The starting design is an antibody Fv that lies across the strands and flanking helices of its target, a TfoX N-terminal domain-containing protein from an unclassified Limnohabitans. Nothing here was measured: both the structures and the effects on binding are computed predictions.

Target: MSTSREFINFLHEVFEQFGPIQAKRMFGGYGIYHDGLMFGLVVANQLYLKVDEDNRSFFTDLQLDPFIFEMKGKPVHLSYHQAPASLMDEREVAALWARRSWEAAWRAQAAKAQQSARAKARKRLPSSS

Starting design: VH: QVQLVESGGGVVQPGRSLRLSCASSGFTFDEYDMHWVRQPPGKGLEWVAFIDDFGDRKYYSDSVKGRFTISRDNSKNTVYLQMNSLRAEDTALYYCARDLPDFDIPGAFDYWGQGTLVTVSS VL: EIVLTQSPSSLSASVQDRVTITCRASQVISFTLAWFQQKPGKAPKLLIYATSTLQSGVPSRFRGSGSGTDFTLTISSLQPEDFATYYCQQLHNGKYTFGGGTKVDIK

The predicted pose of the binder on its target:
Amino acid sequence: MSTSREFINFLHEVFEQFGPIQAKRMFGGYGIYHDGLMFGLVVANQLYLKVDEDNRSFFTDLQLDPFIFEMKGKPVHLSYHQAPASLMDEREVAALWARRSWEAAWRAQAAKAQQSARAKARKRLPSSS
Amino acid sequence: QVQLVESGGGVVQPGRSLRLSCASSGFTFDEYDMHWVRQPPGKGLEWVAFIDDFGDRKYYSDSVKGRFTISRDNSKNTVYLQMNSLRAEDTALYYCARDLPDFDIPGAFDYWGQGTLVTVSS
Amino acid sequence: EIVLTQSPSSLSASVQDRVTITCRASQVISFTLAWFQQKPGKAPKLLIYATSTLQSGVPSRFRGSGSGTDFTLTISSLQPEDFATYYCQQLHNGKYTFGGGTKVDIK
Repeated sequence: MSTSREFINFLHEVFEQFGPIQAKRMFGGYGIYHDGLMFGLVVANQLYLKVDEDNRSFFTDLQLDPFIFEMKGKPVHLSYHQAPASLMDEREVAALWARRSWEAAWRAQAAKAQQSARAKARKRLPSSS
Repeated sequence: QVQLVESGGGVVQPGRSLRLSCASSGFTFDEYDMHWVRQPPGKGLEWVAFIDDFGDRKYYSDSVKGRFTISRDNSKNTVYLQMNSLRAEDTALYYCARDLPDFDIPGAFDYWGQGTLVTVSS
Repeated sequence: EIVLTQSPSSLSASVQDRVTITCRASQVISFTLAWFQQKPGKAPKLLIYATSTLQSGVPSRFRGSGSGTDFTLTISSLQPEDFATYYCQQLHNGKYTFGGGTKVDIK
């Protein structure tokens, strides 16, 4: 199932109170970015938003299901969940949910940077044992 | 082989217009966002404009907004820069550049053309 | 608009020296900081993106780091082919800006 250009163009309007977005093609859909961070995923004209431990309850409290795809016959859960339906109709709701997911993307990238710094620091330190 | 080839540069008087083209090959052009970046002789780099893969979303630096228009023709694998109301400070080598394709990679420019020189002199 | 201030504006160093170039943003930015190398008469070449990710084909002596407002490019052992001008670049609110450049001369 493909995603229409009309749907992608509409997301620019939906997120106008959040800020500028970029939609980058991926196999089967689009990644939705702000300031270089992917906070959204579009597959088959359905928007999914990035989820982490800090924002998960917003999604699970509304029973917004995770995006799941099959790889080698097994389901794979991405850290993306359905966006709430009201997001598409209400600019302030869209901005709130985009911010929540963008901040999750920020935390994930900061964690990658921190893990890399710790690994480099361990390589420089002599072994205590 | 990814290739980007700019053309359309030249010498023009202030207040005139010029249209640059950037022909691309070696990649699926309609899947990539594209940029123009300029460099005045002996000076640093300055981002000019952005266009998305659809050609619907366009962003401009404040120095060119209202005067320059970026466009693309995906059937010809070409990006354009329409430059109106040219000023002496628009004199620069103009590069076409491709945005990164990866989902997790923030915007950066992985391939550049060789540039086309625009000289605006009275 | 985000202003990127590079320092130093120029430097001279010997082969095998460790070279550090800084890029300071006028406000906190995302990790989208990229570094480019430009040799005279050539187009810029992407070295590092996403603050610390090395572009394919770039020697491992180049390293990027930083966060918030302060970012660095380090060349761990300077080589003769590293004579160039280096630019940082960022993305914020749909607009891209470059630093003013750092010229690295080999002594």

Binder residues carry H: or L: for the heavy or light chain and are numbered sequentially along each, without an antibody scheme; target residues have no prefix. The heavy chain offers acidic side chains to Lys24 and Arg25 on a strand, while CDR-H2 reaches the helix bearing Arg5, Asn9 and His12. The light chain covers the loop at Asp35 and Gly36 and the helix around Trp106.

The first variant is H:R57S, in CDR-H2, where the arginine lies against His12 and hydrogen-bonds to it. Predicted binding is greatly reduced. No reliable pose emerges, so the new contacts are unknown, but serine is probably too short to reach the histidine.

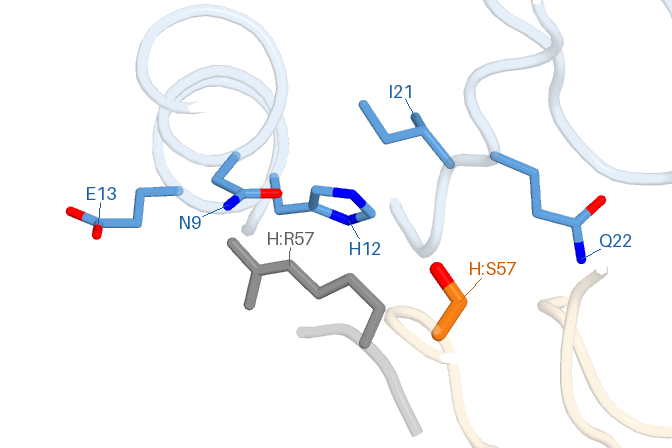
H:R57S near Asn9, His12 and Glu13, with the old side chain gray, the new one orange and target residues blue. These views use one predicted model apiece and draw its polar contacts as dashes; the text counts only contacts that most of the models share.

H:R57L replaces the same partner of His12 with a branched hydrocarbon. This too reduces predicted binding, though less severely, and the pose is again uncertain. Leucine may preserve some packing that serine cannot, but neither supplies arginine's combination of reach and a polar, charged tip.

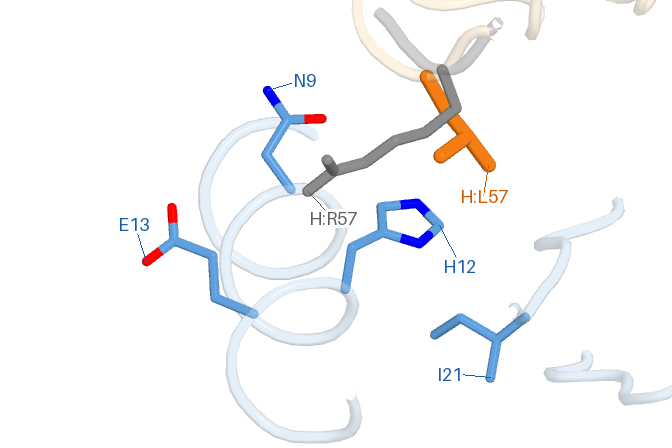
H:R57L beside Asn9, His12, Glu13 and Ile21.

In CDR-L3, H:Arg57 having been restored, L:H92Y enlarges a histidine that only grazes Asp35. The result is a large reduction in predicted binding, with no dependable placement of the antibody. So faint a contact does not explain the loss; perhaps the larger ring disturbs the CDR's shape.

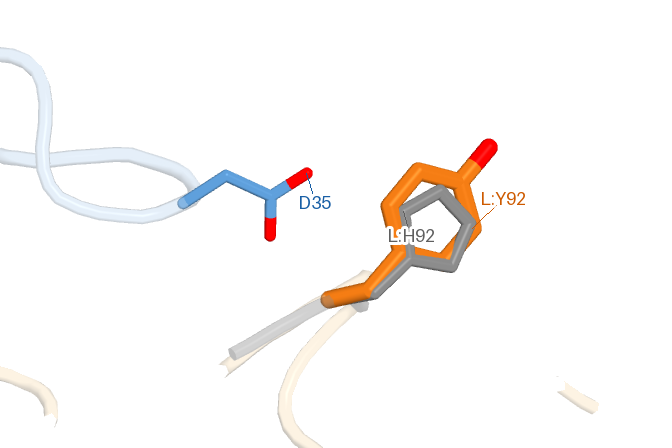
L:H92Y next to Asp35.

H:F54D puts a carboxylate in place of the CDR-H2 ring that rests on Arg5 and Ile8. Predicted binding falls sharply, and the complex cannot be modelled with confidence. An acid might seem a natural partner for Arg5, but it likely cannot replace the broad nonpolar surface laid against this helix.

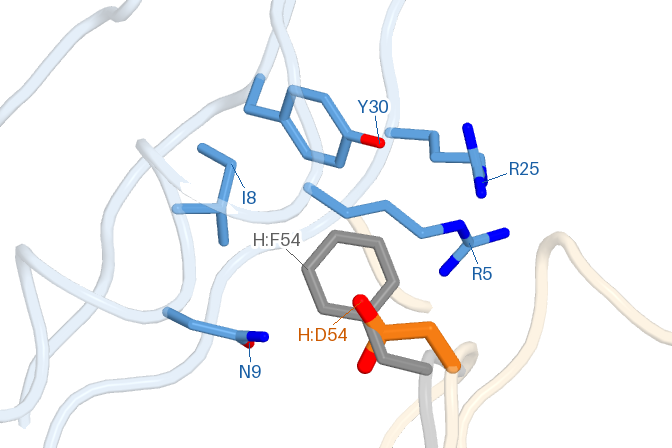
H:F54D, laid onto the working design's pose, near Arg5, Ile8 and Arg25.

With H:F54Q, the same ring on Arg5 and Ile8 gives way to a neutral amide. Again predicted binding is greatly reduced and the pose unresolved. Since charged and neutral replacements both fail, losing the ring is the more plausible cause.

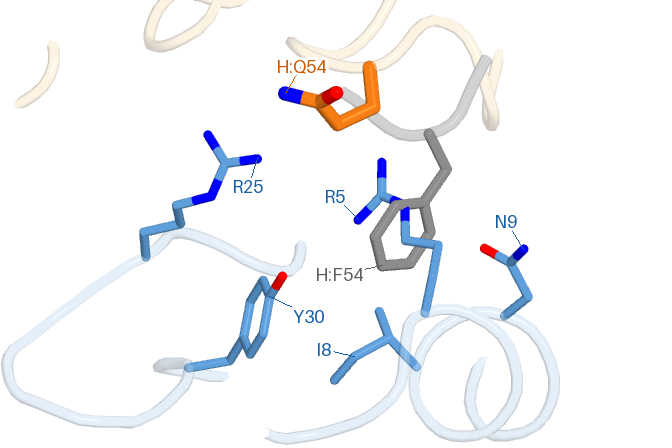
H:F54Q among Arg5, Ile8, Asn9, Arg25 and Tyr30.

L:F31H alters a CDR-L1 phenylalanine that sits against Leu37 and Gln109. Predicted binding is essentially unchanged, and the phenylalanine stays. Histidine gives up Leu37 but touches and hydrogen-bonds to Gln109, while H:Ile105 picks up Tyr33. The new contacts seem roughly to repay the lost one.

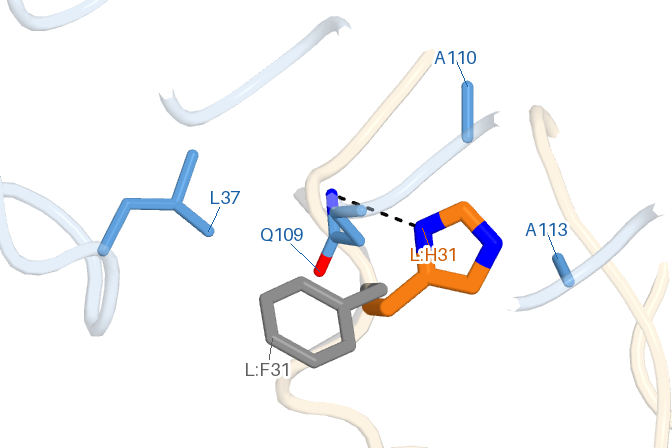
L:F31H with Leu37, Gln109, Ala110 and Ala113.

Next door, L:T32I swaps the hydroxyl of a threonine lying on Gly36 for an ethyl group. Predicted binding is much reduced, leaving no trustworthy pose to inspect. Contact with glycine means a close approach to the target backbone, where there may be no room for extra bulk.

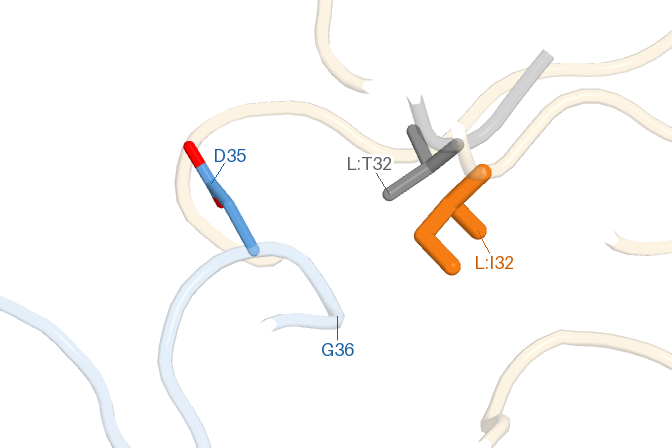
L:T32I at Asp35 and Gly36.

H:D99E, still on the starting design, lengthens by one methylene the CDR-H3 acid that forms a salt bridge with Lys24. Predicted binding is improved, and this becomes the working design. Glutamate keeps the bridge, and H:Asp33 trades its hydrogen bond with Gln22 for a second bridge to Lys24. L:Phe31 gains Trp106 and Ala110, while H:Tyr59 leaves Pro20 and H:Leu100 loses its backbone hydrogen bond to Lys24. The longer acid apparently lets the interface resettle with two carboxylates around the lysine.

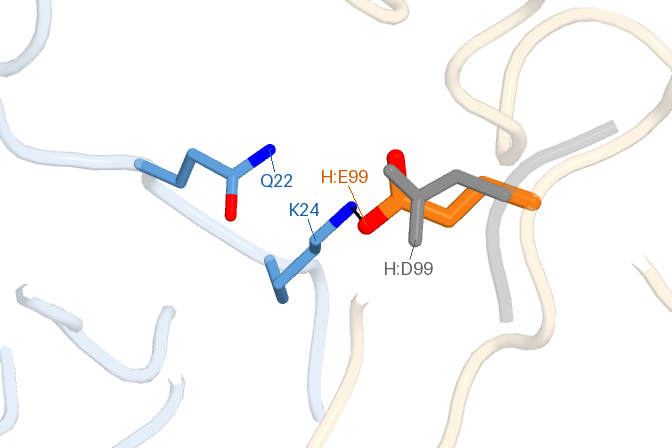
H:D99E beside Gln22 and Lys24.

Further along CDR-H3, H:P106T replaces a proline that now touches Lys24, Tyr33 and Gly36. A large improvement in predicted binding follows, and the change is kept. Threonine still lies on Lys24 and Tyr33, and its backbone hydrogen-bonds to that of Gly36. Proline has no amide hydrogen to donate, so freeing the backbone is a likely reason. H:Phe103 also gains Met38, Leu78 and Tyr80, although some packing on Asn9, Asp35 and Gly36 is lost.

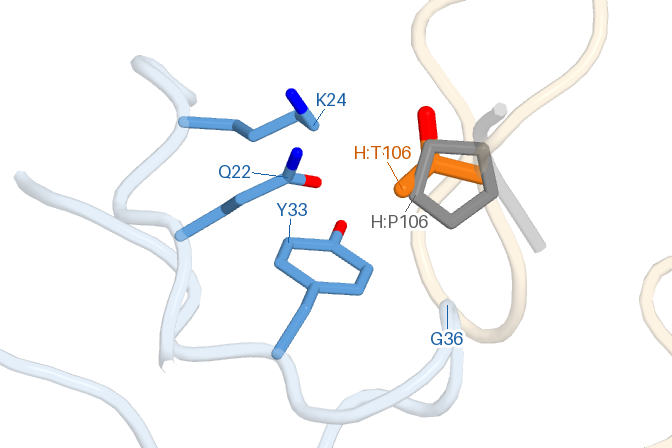
H:P106T with Gln22, Lys24, Tyr33 and Gly36.

L:G94N adds a side chain to a CDR-L3 glycine that just brushes Pro20. It improves predicted binding and joins the working design. The asparagine lies against Gln22 and hydrogen-bonds to it, an amide pairing that glycine cannot offer. Elsewhere H:Asp52 and H:Asp53 form salt bridges with Arg5, H:Phe103 exchanges Leu78 for Phe27, and H:Phe54 leaves Ile8, so the benefit may be partly indirect.

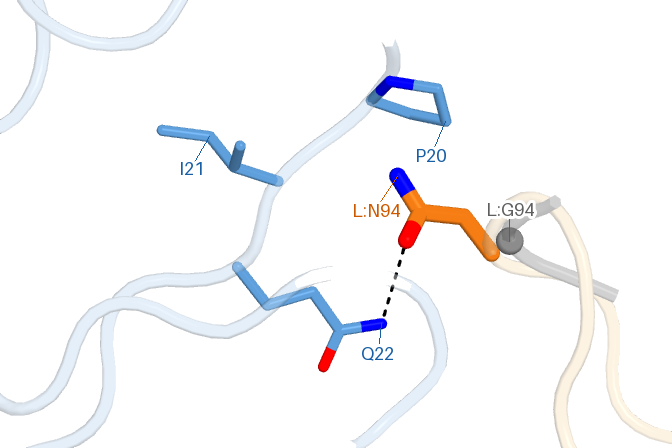
L:G94N near Pro20, Ile21 and Gln22.

H:E99M exchanges the glutamate paired with Lys24 for an uncharged side chain of similar length. Predicted binding is reduced, so glutamate remains. Methionine makes only glancing contact with Gln22 and Lys24, and among other shifts the bridge from H:Asp53 to Arg5 disappears. Taken with the aspartate result, this suggests that the position needs both charge and reach.

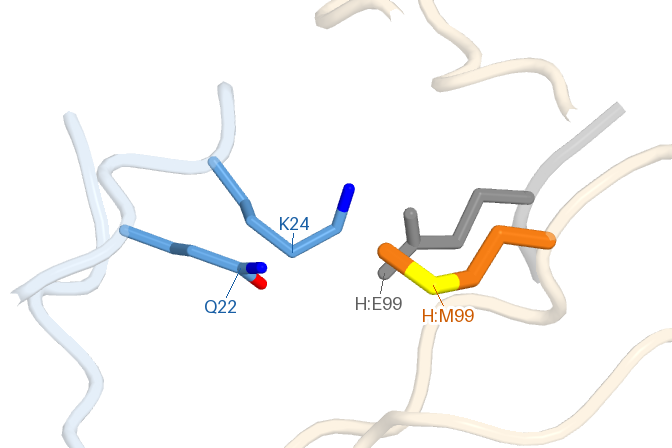
H:E99M next to Gln22 and Lys24.

Back in CDR-H2, H:D56E extends an aspartate that pairs with Arg5 and hydrogen-bonds to Asn9. There is no appreciable change in predicted binding, and the variant is set aside. Glutamate holds Asn9, but neither it nor H:Asp52 bridges to Arg5. Those bridges may be dispensable while H:Asp53 still serves the arginine.

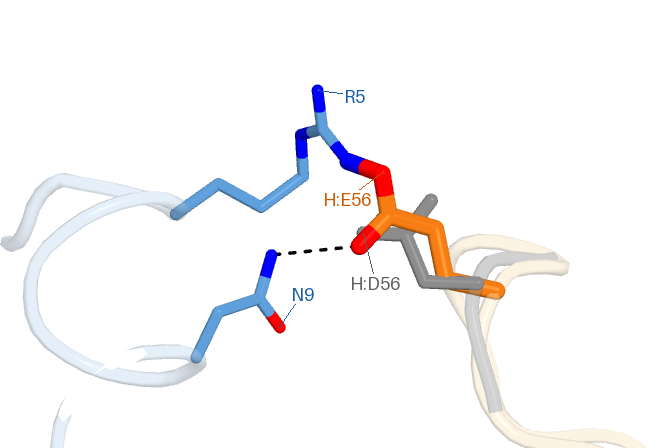
H:D56E with Arg5 and Asn9.

L:S30F places a ring where a CDR-L1 serine hydrogen-bonds to the backbone of Asp35 and touches Trp106. Predicted binding is reduced, and serine is retained. Phenylalanine contacts Leu37, Trp102 and Trp106, but the hydrogen bond is gone, as are the contact of L:Val28 with Trp106 and the bridge from H:Asp52 to Arg5. Added hydrophobic surface seems a poor trade for a well-placed hydroxyl.

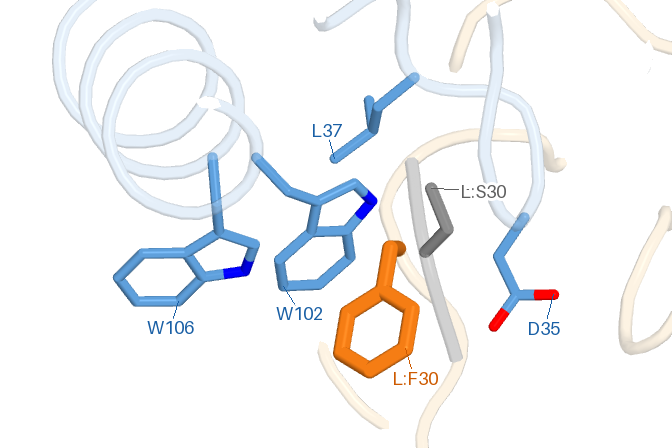
L:S30F among Asp35, Leu37, Trp102 and Trp106.

H:D104N neutralizes a CDR-H3 aspartate whose backbone hydrogen-bonds to that of Met38. Predicted binding stays about the same, and the change is not adopted. The bond persists, though H:Phe103 loses Phe27. A contact made through the main chain presumably depends little on this charge.

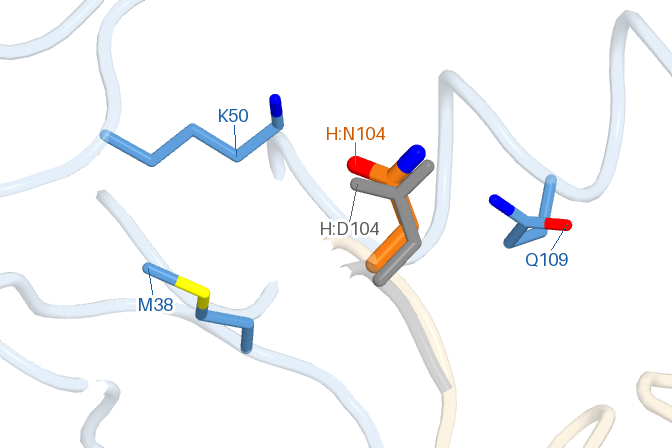
H:D104N near Met38, Lys50 and Gln109.

The best design overall is H:D99E/H:P106T/L:G94N, with a confidently modelled interface and predicted binding greatly improved over the start.

Final design: VH: QVQLVESGGGVVQPGRSLRLSCASSGFTFDEYDMHWVRQPPGKGLEWVAFIDDFGDRKYYSDSVKGRFTISRDNSKNTVYLQMNSLRAEDTALYYCARELPDFDITGAFDYWGQGTLVTVSS VL: EIVLTQSPSSLSASVQDRVTITCRASQVISFTLAWFQQKPGKAPKLLIYATSTLQSGVPSRFRGSGSGTDFTLTISSLQPEDFATYYCQQLHNNKYTFGGGTKVDIK

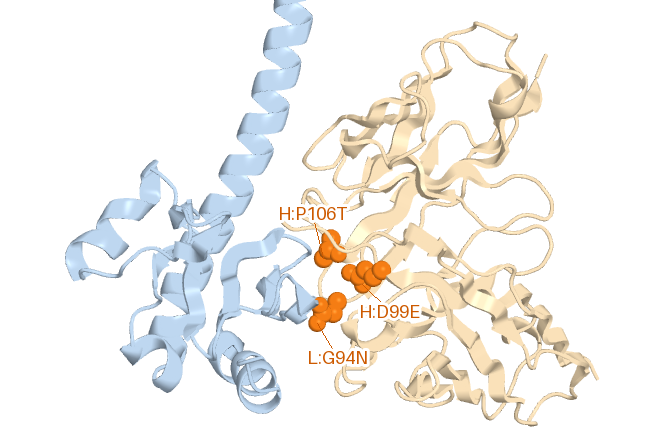
The final complex, with the target pale blue, the binder pale orange and the side chains of H:D99E/H:P106T/L:G94N as orange spheres.

The predictions favor a binder that meets this target's basic residues with acids and its exposed backbone with hydrogen bonds. Lys24 is best served by glutamate at H:99 alongside H:Asp33, Gly36 by a residue with a free backbone amide at H:106, here threonine, and Gln22 by asparagine at L:94. The helix carrying Arg5 and His12 prefers the ring of H:Phe54 and the long polar side chain of H:Arg57, while the Asp35 loop suits the small hydroxyl residues L:Ser30 and L:Thr32. Conservative changes at L:31, H:56 and H:104 make little predicted difference. The changes to avoid are polar replacements for H:Phe54, shorter residues at H:57, loss of charge at H:99, and added bulk at L:30, L:32 or L:92.